# Nanobody mutations at the helix and strand surface of a copper chaperone

The nanobody covered a helix, a neighbouring strand and the loop between them on its target, a copper chaperone from Cytophagales. All structures and changes in affinity were computed predictions, not laboratory measurements.

Target sequence: MSQIEIFKTNVNNNSAAQKAVLHLSQDLPDYEFNFDLDDCDNVLRVMGSSINIERISRSMNQLGYECEVIS

Starting nanobody: QVQLQESGGGLVQAGGSLRLSCAASGNISGNSVQGWYRQAPGKEREFVAGIMSNGDIFYADSVKGRFTISRDNAKNTVYLQMNSLKPEDTAVYYCAVLLFSPSRSVQATRYWGQGTQVTVSS

Co-folded model of the target and the binder:
């Protein structure tokens, strides 16, 4: 069953968000990702089965961004 | 909708070469990444190579210097030239397209091919 998890991030521009989605998509190919940069928390939305919150946060931290689940 | 068709897989001896093709149909104009992933038995699917609409190319460390991704925009087709193949390259190879929305929101949709088997015998 597909689930959604939502993360607060400090990604604040379209170029950085595209690079982050590319990185996440390489690291975690079975999830889908999007950013809502109009949200004050610069939200990352993750869709997939059995979403691994820690692994997503770790992947974002490797890029140098804060990433904290808020869903 | 985007549909992807892989071809070119097969059986090859270690040290040999194969060339995979992925023809895309549907609208992939705009900001996108076309690429390849692979999944060996009992392992997670992993990234192999990708080419962005702007021409930037990315490789997994395990294939750098051996694999080359290229694109023929006229045929809407990407290729993966795999040289110096090793038994550990044995996997199902999947073509993929990551298509970004044209708006300020950064939403991406991923499309997968059905996969093509590559087997490298020692």
């Amino acid at each position: 069953m597909s689930q959604i998890e939502i993360f607060k991030t400090n990604v604040n521009n379209n170029s950085a968000a595209q690079k982050a989605v590319l990185h996440l998509s390489q690291d975690l190919p079975d999830y889908e990702f999007n950013f809502d940069l109009d949200d004050c928390d610069n939200v990352l939305r993750v869709m997939g089965s059995s979403i691994n919150i820690e692994r997503i946060s770790r992947s974002m931290n490797q890029l140098g961004y804060e990433c904290e689940v808020i869903s | 909708q985007v549909q992807l068709q892989e071809s070119g897989g097969g059986l090859v001896q270690a040290g040999g070469s194969l060339r995979l093709s992925c023809a895309a149909s549907g609208n992939i104009s705009g900001n996108s990444v076309q690429g390849w992933y692979r999944q060996a038995p009992g392992k997670e699917r992993e990234f192999v190579a990708g080419i962005m609409s702007n021409g930037d190319i990315f490789y997994a460390d395990s294939v750098k210097g051996r694999f080359t991704i290229s694109r023929d925009n006229a045929k809407n087709t990407v290729y993966l030239q795999m040289n110096s193949l090793k038994p550990e390259d044995t996997a199902v190879y999947y073509c993929a397209v990551l298509l970004f929305s044209p708006s300020r929101s950064v939403q991406a949709t991923r499309y997968w091919g059905q996969g093509t088997q590559v087997t490298v015998s020692s």

Residues were numbered sequentially along each chain, not by an antibody scheme. In the starting design, which served as the first lead, CDR1 and CDR2 met the target helix at Q18 and L22, while CDR3 spanned the helix and the strand around N34 and F35. The framework lay against target S25, Q26 and P29, and its E44 and R45 formed salt bridges with target R55 and D30, respectively.

## CDR3 across the strand and helix

The R104T and S105E mutations in CDR3 together left predicted affinity about the same. Threonine gave up the salt bridge to target D38 and only grazed N14. Glutamate, replacing a serine that had brushed target F35, hydrogen-bonded to N34 but lay near the likewise negative D36. Gains and losses may have cancelled, and neither mutation was kept.

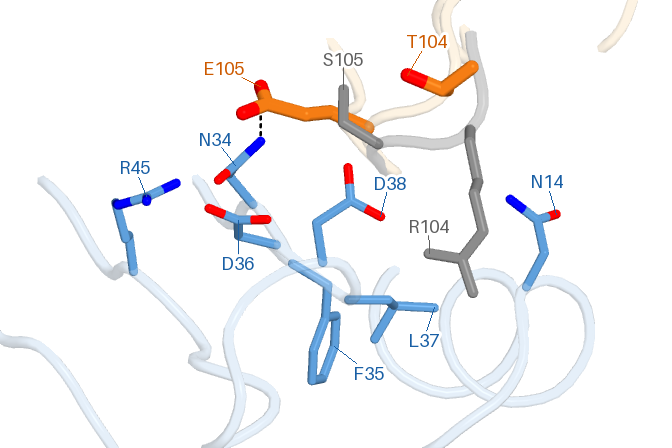
Binder R104T and S105E, with old side chains in gray and new ones in orange, near target N14, N34, D36 and D38 in blue. The close-ups each come from a single predicted structure, whose polar contacts are dashed; only those that persist from model to model count as bonds in the text.

Predicted affinity fell sharply with R110G in CDR3. The arginine had rested against target S25 and P29 and hydrogen-bonded to their backbones, whereas the mutant could not be placed reliably on the target. Removing the side chain altogether, and perhaps loosening the loop, probably cost the binder its footing there.

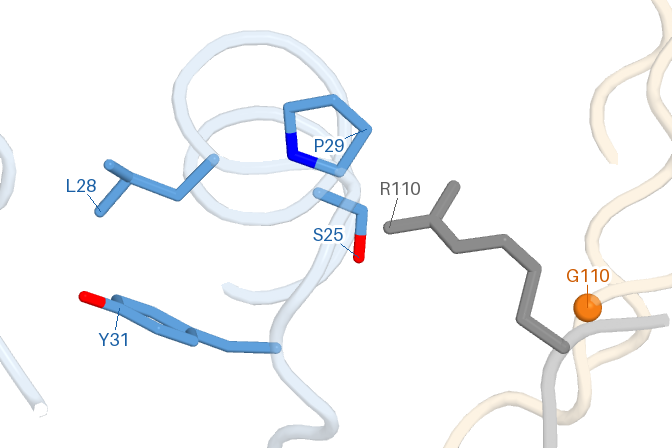
Binder R110G beside target S25, L28, P29 and Y31.

A CDR3 mutant combining L98W, V106I and R110I showed a fall in predicted affinity. Tryptophan pressed more closely on target V21 and S25, and I106 kept its backbone bond to F35 while shifting from N14 and Q18 toward L37. I110 made no lasting contact, and framework Y37 and E44 lost their bonds to target S25 and R55. New CDR2 contacts with target Q18 and K19 apparently did not compensate, although no single mutation could be blamed.

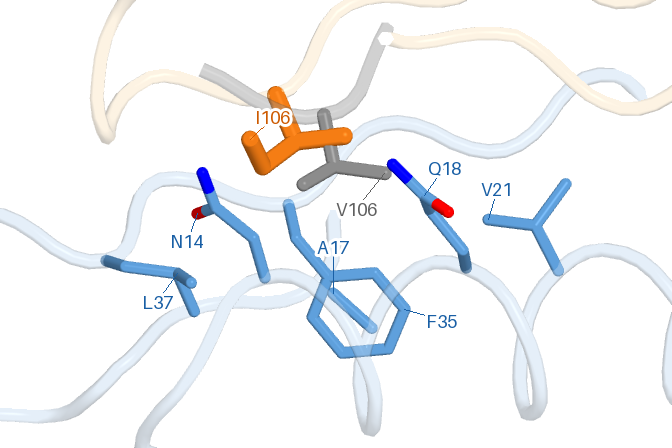
Binder V106I among target N14, A17, Q18, F35 and L37.

Combining M52L in CDR2 with F100I and R104G in CDR3 also lowered predicted affinity. Leucine settled against target Q18 and K19, I100 kept Q18 but left V21, and glycine forfeited the salt bridge to D38. The nanobody shifted, gaining hydrogen bonds from its S53 but losing those from its N31 and Y37. This rearrangement may have mattered more than any individual side chain.

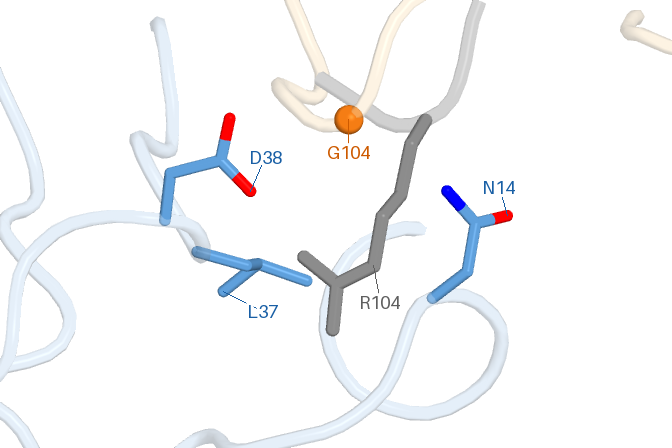
Binder R104G near target N14, L37 and D38.

P102T alone made no appreciable difference to predicted affinity and was not retained. Neither proline nor threonine at this CDR3 position touched the target consistently.

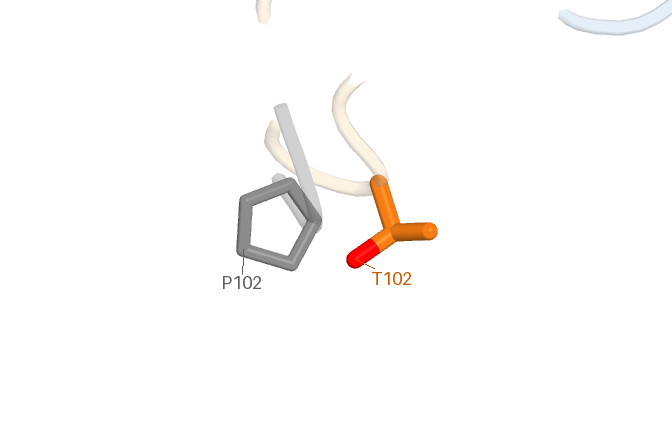
Binder P102T, with no target residue close enough to be drawn.

With Q107S, predicted affinity held level, and the current lead stayed in place. Glutamine and serine both lay against target N34, suggesting that a shorter polar side chain sufficed beside the strand.

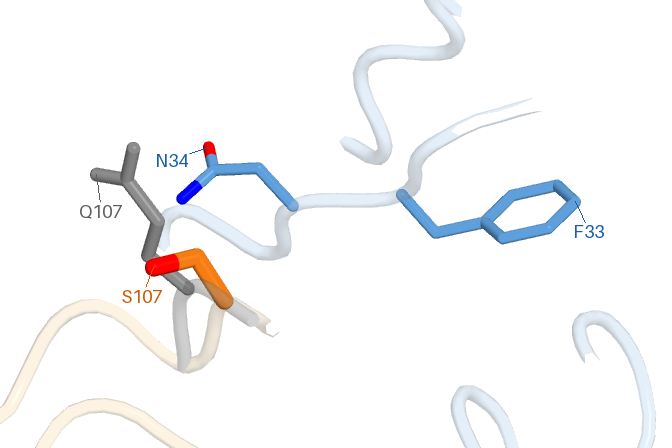
Binder Q107S beside target F33 and N34.

## The helix and the loop that follows it

Predicted affinity fell when N31H in CDR1 accompanied L98I and A108I in CDR3. Histidine preserved the hydrogen bond to target Q18, I98 only skimmed S25, and I108 met V21 more fully than alanine had. These contacts did not explain the decline.

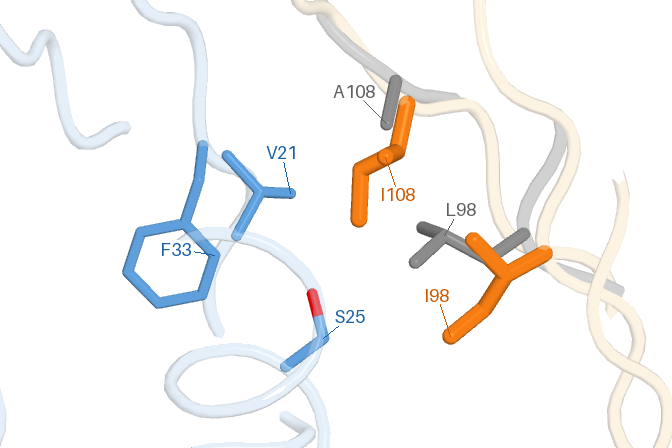
Binder A108I and L98I near target V21, S25 and F33.

The mutant carrying N31Y and R110F roughly matched the current lead in predicted affinity and was set aside. Both aromatic rings replaced hydrogen bonding with packing alone, tyrosine on target Q18 and phenylalanine on S25 and P29. A positive charge at binder position 110 therefore appeared dispensable, at least in this pairing.

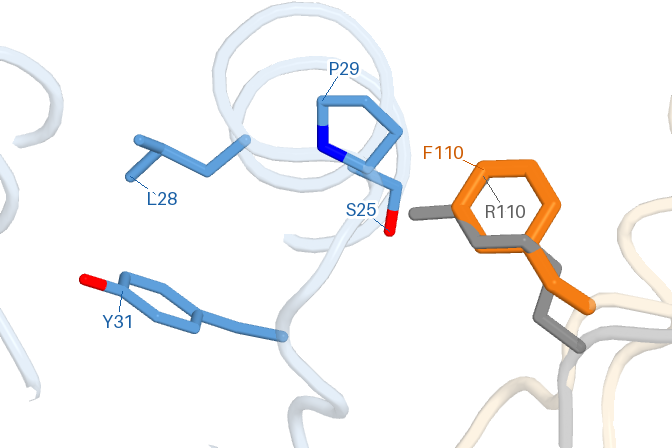
Binder R110F beside target S25, L28, P29 and Y31.

S103G, T109K and R110N, all in CDR3, together raised predicted affinity, and this mutant became the current lead. Glycine lost a faint contact with target N14, position 109 had no steady partner before or after, and asparagine only brushed S25 and P29, where arginine had hydrogen-bonded. The contacts offered no reason for the rise. A change in the loop's preferred shape was possible, but the contributions of the three mutations could not be separated.

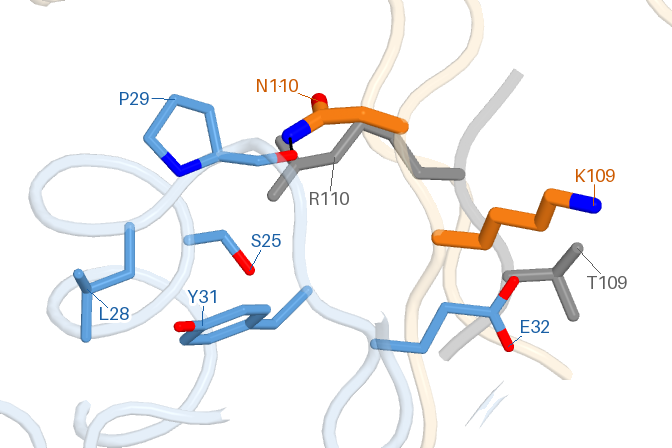
Binder R110N and T109K near target S25, P29, Y31 and E32.

## The CDR3 tip between helix and strand

Predicted affinity rose when P102T and Q107S were added together to the current lead, and both were carried forward. Unlike proline, T102 reached target Q18, while S107 turned simple packing against N34 into a hydrogen bond. Binder S105 also bonded to target N34, and the backbone of binder R104 paired with that of target L37. On the helix, binder F100 moved from Q18 to L22, which binder V33 released. Each mutation had been neutral in the starting design, so the benefit presumably depended on their combination or on the altered loop around them.

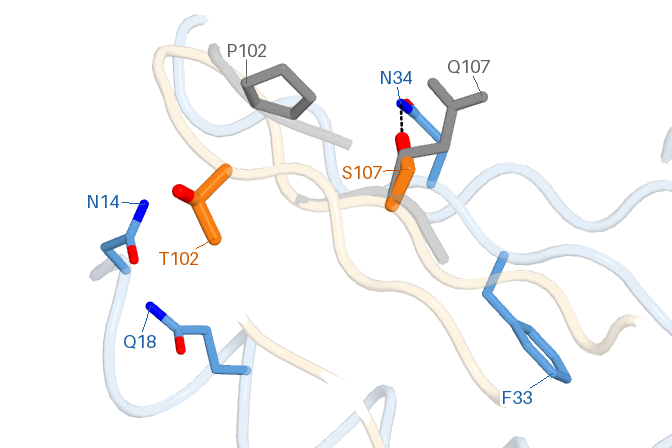
Binder Q107S and P102T with target N14, Q18, F33 and N34.

F100I on its own produced a large rise in predicted affinity and entered the current lead. Phenylalanine had leaned on target V21 and L22; isoleucine only grazed V21, and binder M52 now packed against L22. The smaller hydrophobic side chain may have let the loops sit more comfortably on the helix. The same mutation had been part of an unfavorable mutant with M52L and R104G, so either those partners had masked its benefit or it needed the remodelled CDR3.

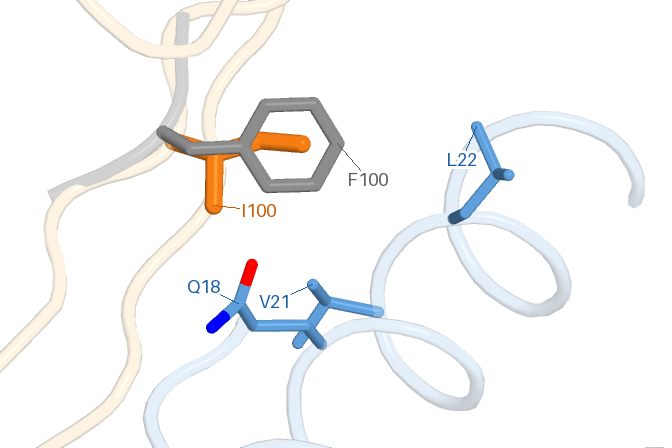
Binder F100I facing target Q18, V21 and L22.

Pairing S105L with S107G lowered predicted affinity. Both serines had hydrogen-bonded to target N34, whereas leucine merely lay against N34 and D36, and glycine made only glancing contacts. The backbone bonds from binder G103 to target N14 and from binder R104 to target L37 also disappeared. This polar face of the strand seemed to suit side chains able to hydrogen-bond.

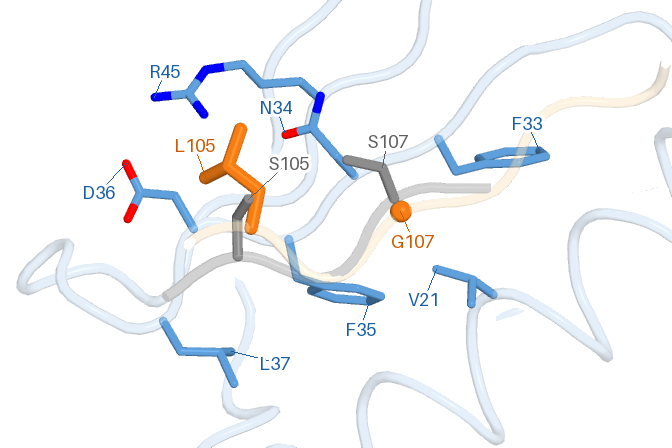
Binder S105L and S107G near target F33, N34, F35 and D36.

For L98P, near the start of CDR3, predicted affinity fell. Leucine had rested on target S25, but proline scarcely reached S25 or L22. Binder M52 and F58 left target L22 as binder V33 moved onto it. Proline restricts the backbone and lacks an amide hydrogen, so it may have distorted the base of the loop.

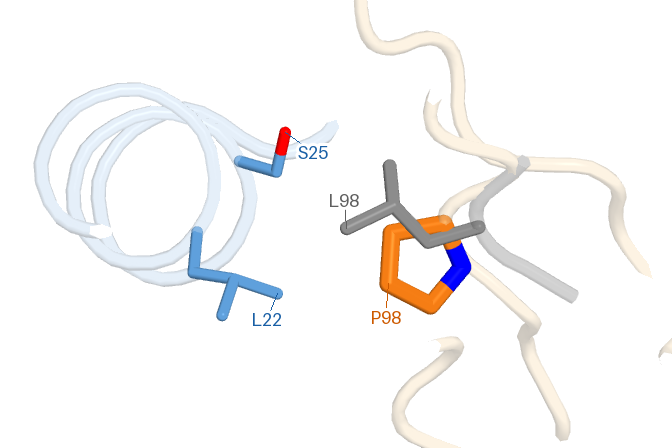
Binder L98P beside target L22 and S25.

A steep fall in predicted affinity followed V106F. Valine had nestled among target N14, A17, Q18 and V21 while its backbone bonded to F35. Phenylalanine kept most of this but lost N14, and binder F58, T102 and G103 lost their respective contacts with target L22, Q18 and N14. The ring was probably too bulky for the space between helix and strand.

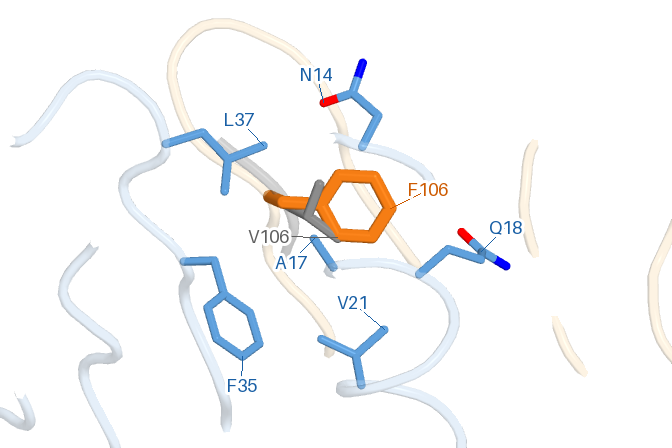
Binder V106F among target N14, A17, Q18, V21 and F35.

## Side chains along the strand

S107R left predicted affinity essentially unchanged and was not adopted. Arginine lay against target N34, but the hydrogen bonds to that residue from binder positions 105 and 107 were lost. Those bonds were thus apparently replaceable, and their loss alone was unlikely to explain the fall with S105L and S107G.

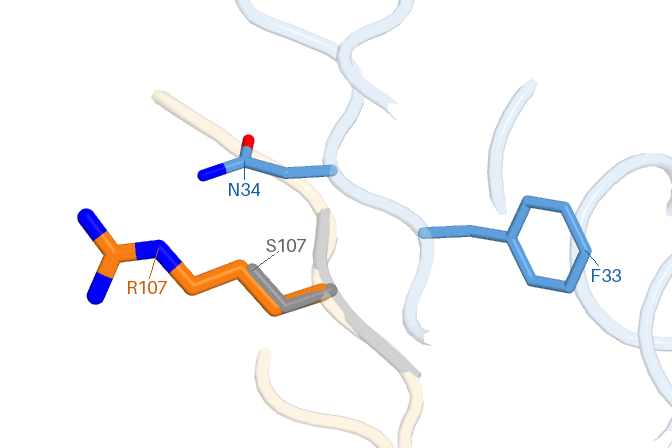
Binder S107R beside target F33 and N34.

Predicted affinity barely moved with R104T, so the current lead kept its arginine. Both residues paired with target L37 through the backbone, an interaction that need not depend on a long, charged side chain.

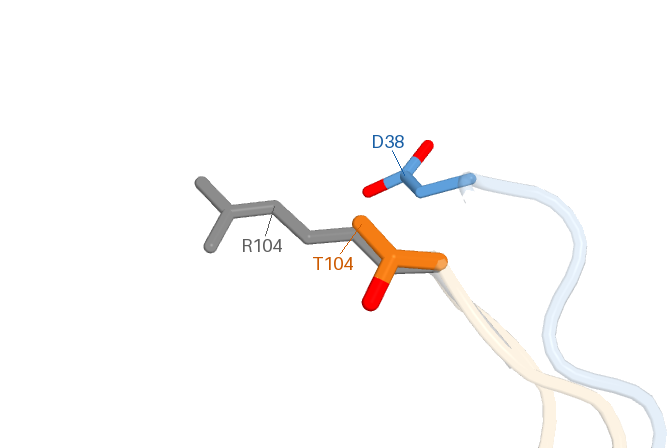
Binder R104T near target D38.

The K109R mutant was comparable to the current lead in predicted affinity and did not replace it. Lysine and arginine, both long and positively charged, each lay against the acidic target E32. Binder F58 lost contact with target L22 at no evident cost.

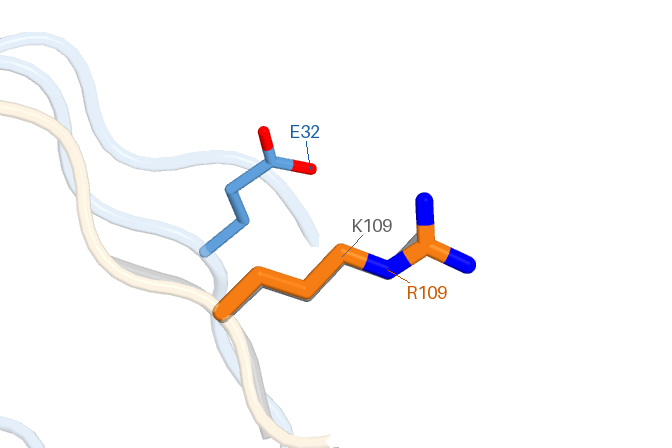
Binder K109R beside target E32.

## The interface as a whole

The best design carried F100I, P102T, S103G, Q107S, T109K and R110N. Its predicted affinity was far above that of the starting nanobody, and its interface was modelled with confidence.

Final nanobody: QVQLQESGGGLVQAGGSLRLSCAASGNISGNSVQGWYRQAPGKEREFVAGIMSNGDIFYADSVKGRFTISRDNAKNTVYLQMNSLKPEDTAVYYCAVLLISTGRSVSAKNYWGQGTQVTVSS

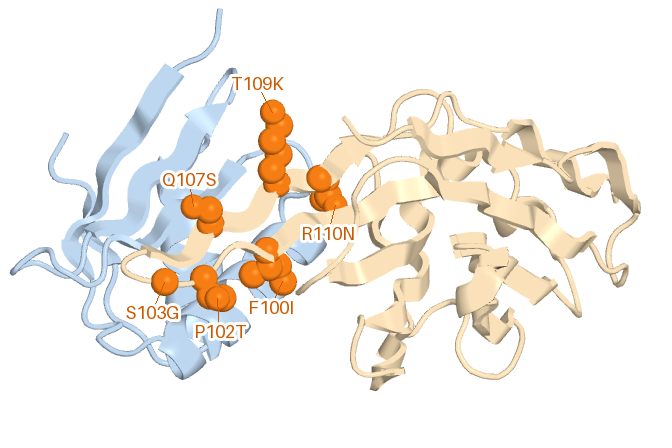
The final complex, with the target in pale blue, the binder in pale orange and side chains that differ from the start as orange spheres.

The predictions favored a CDR3 running along the target strand, with the backbones of binder positions 104, 106 and 108 bonded to target L37, F35 and F33. Facing the helix, they favored moderately sized aliphatic side chains on the binder: leucine at 98, isoleucine at 100 in the remodelled loop, and valine at 106. Small polar residues at 102, 105 and 107 suited target Q18 and N34, although 107 also accepted arginine. Position 104 took arginine or threonine, and 109 took lysine or arginine. Around target P29, the favored design combined binder N110 with framework Y37 and W112, flanked by the salt bridges of framework E44 and R45.

The predictions argued against a bulky ring at binder position 106, proline at 98, glycine at 110, and leucine at 105 paired with glycine at 107. They also favored judging CDR3 as a unit, since mutations that showed no benefit in one setting contributed in another.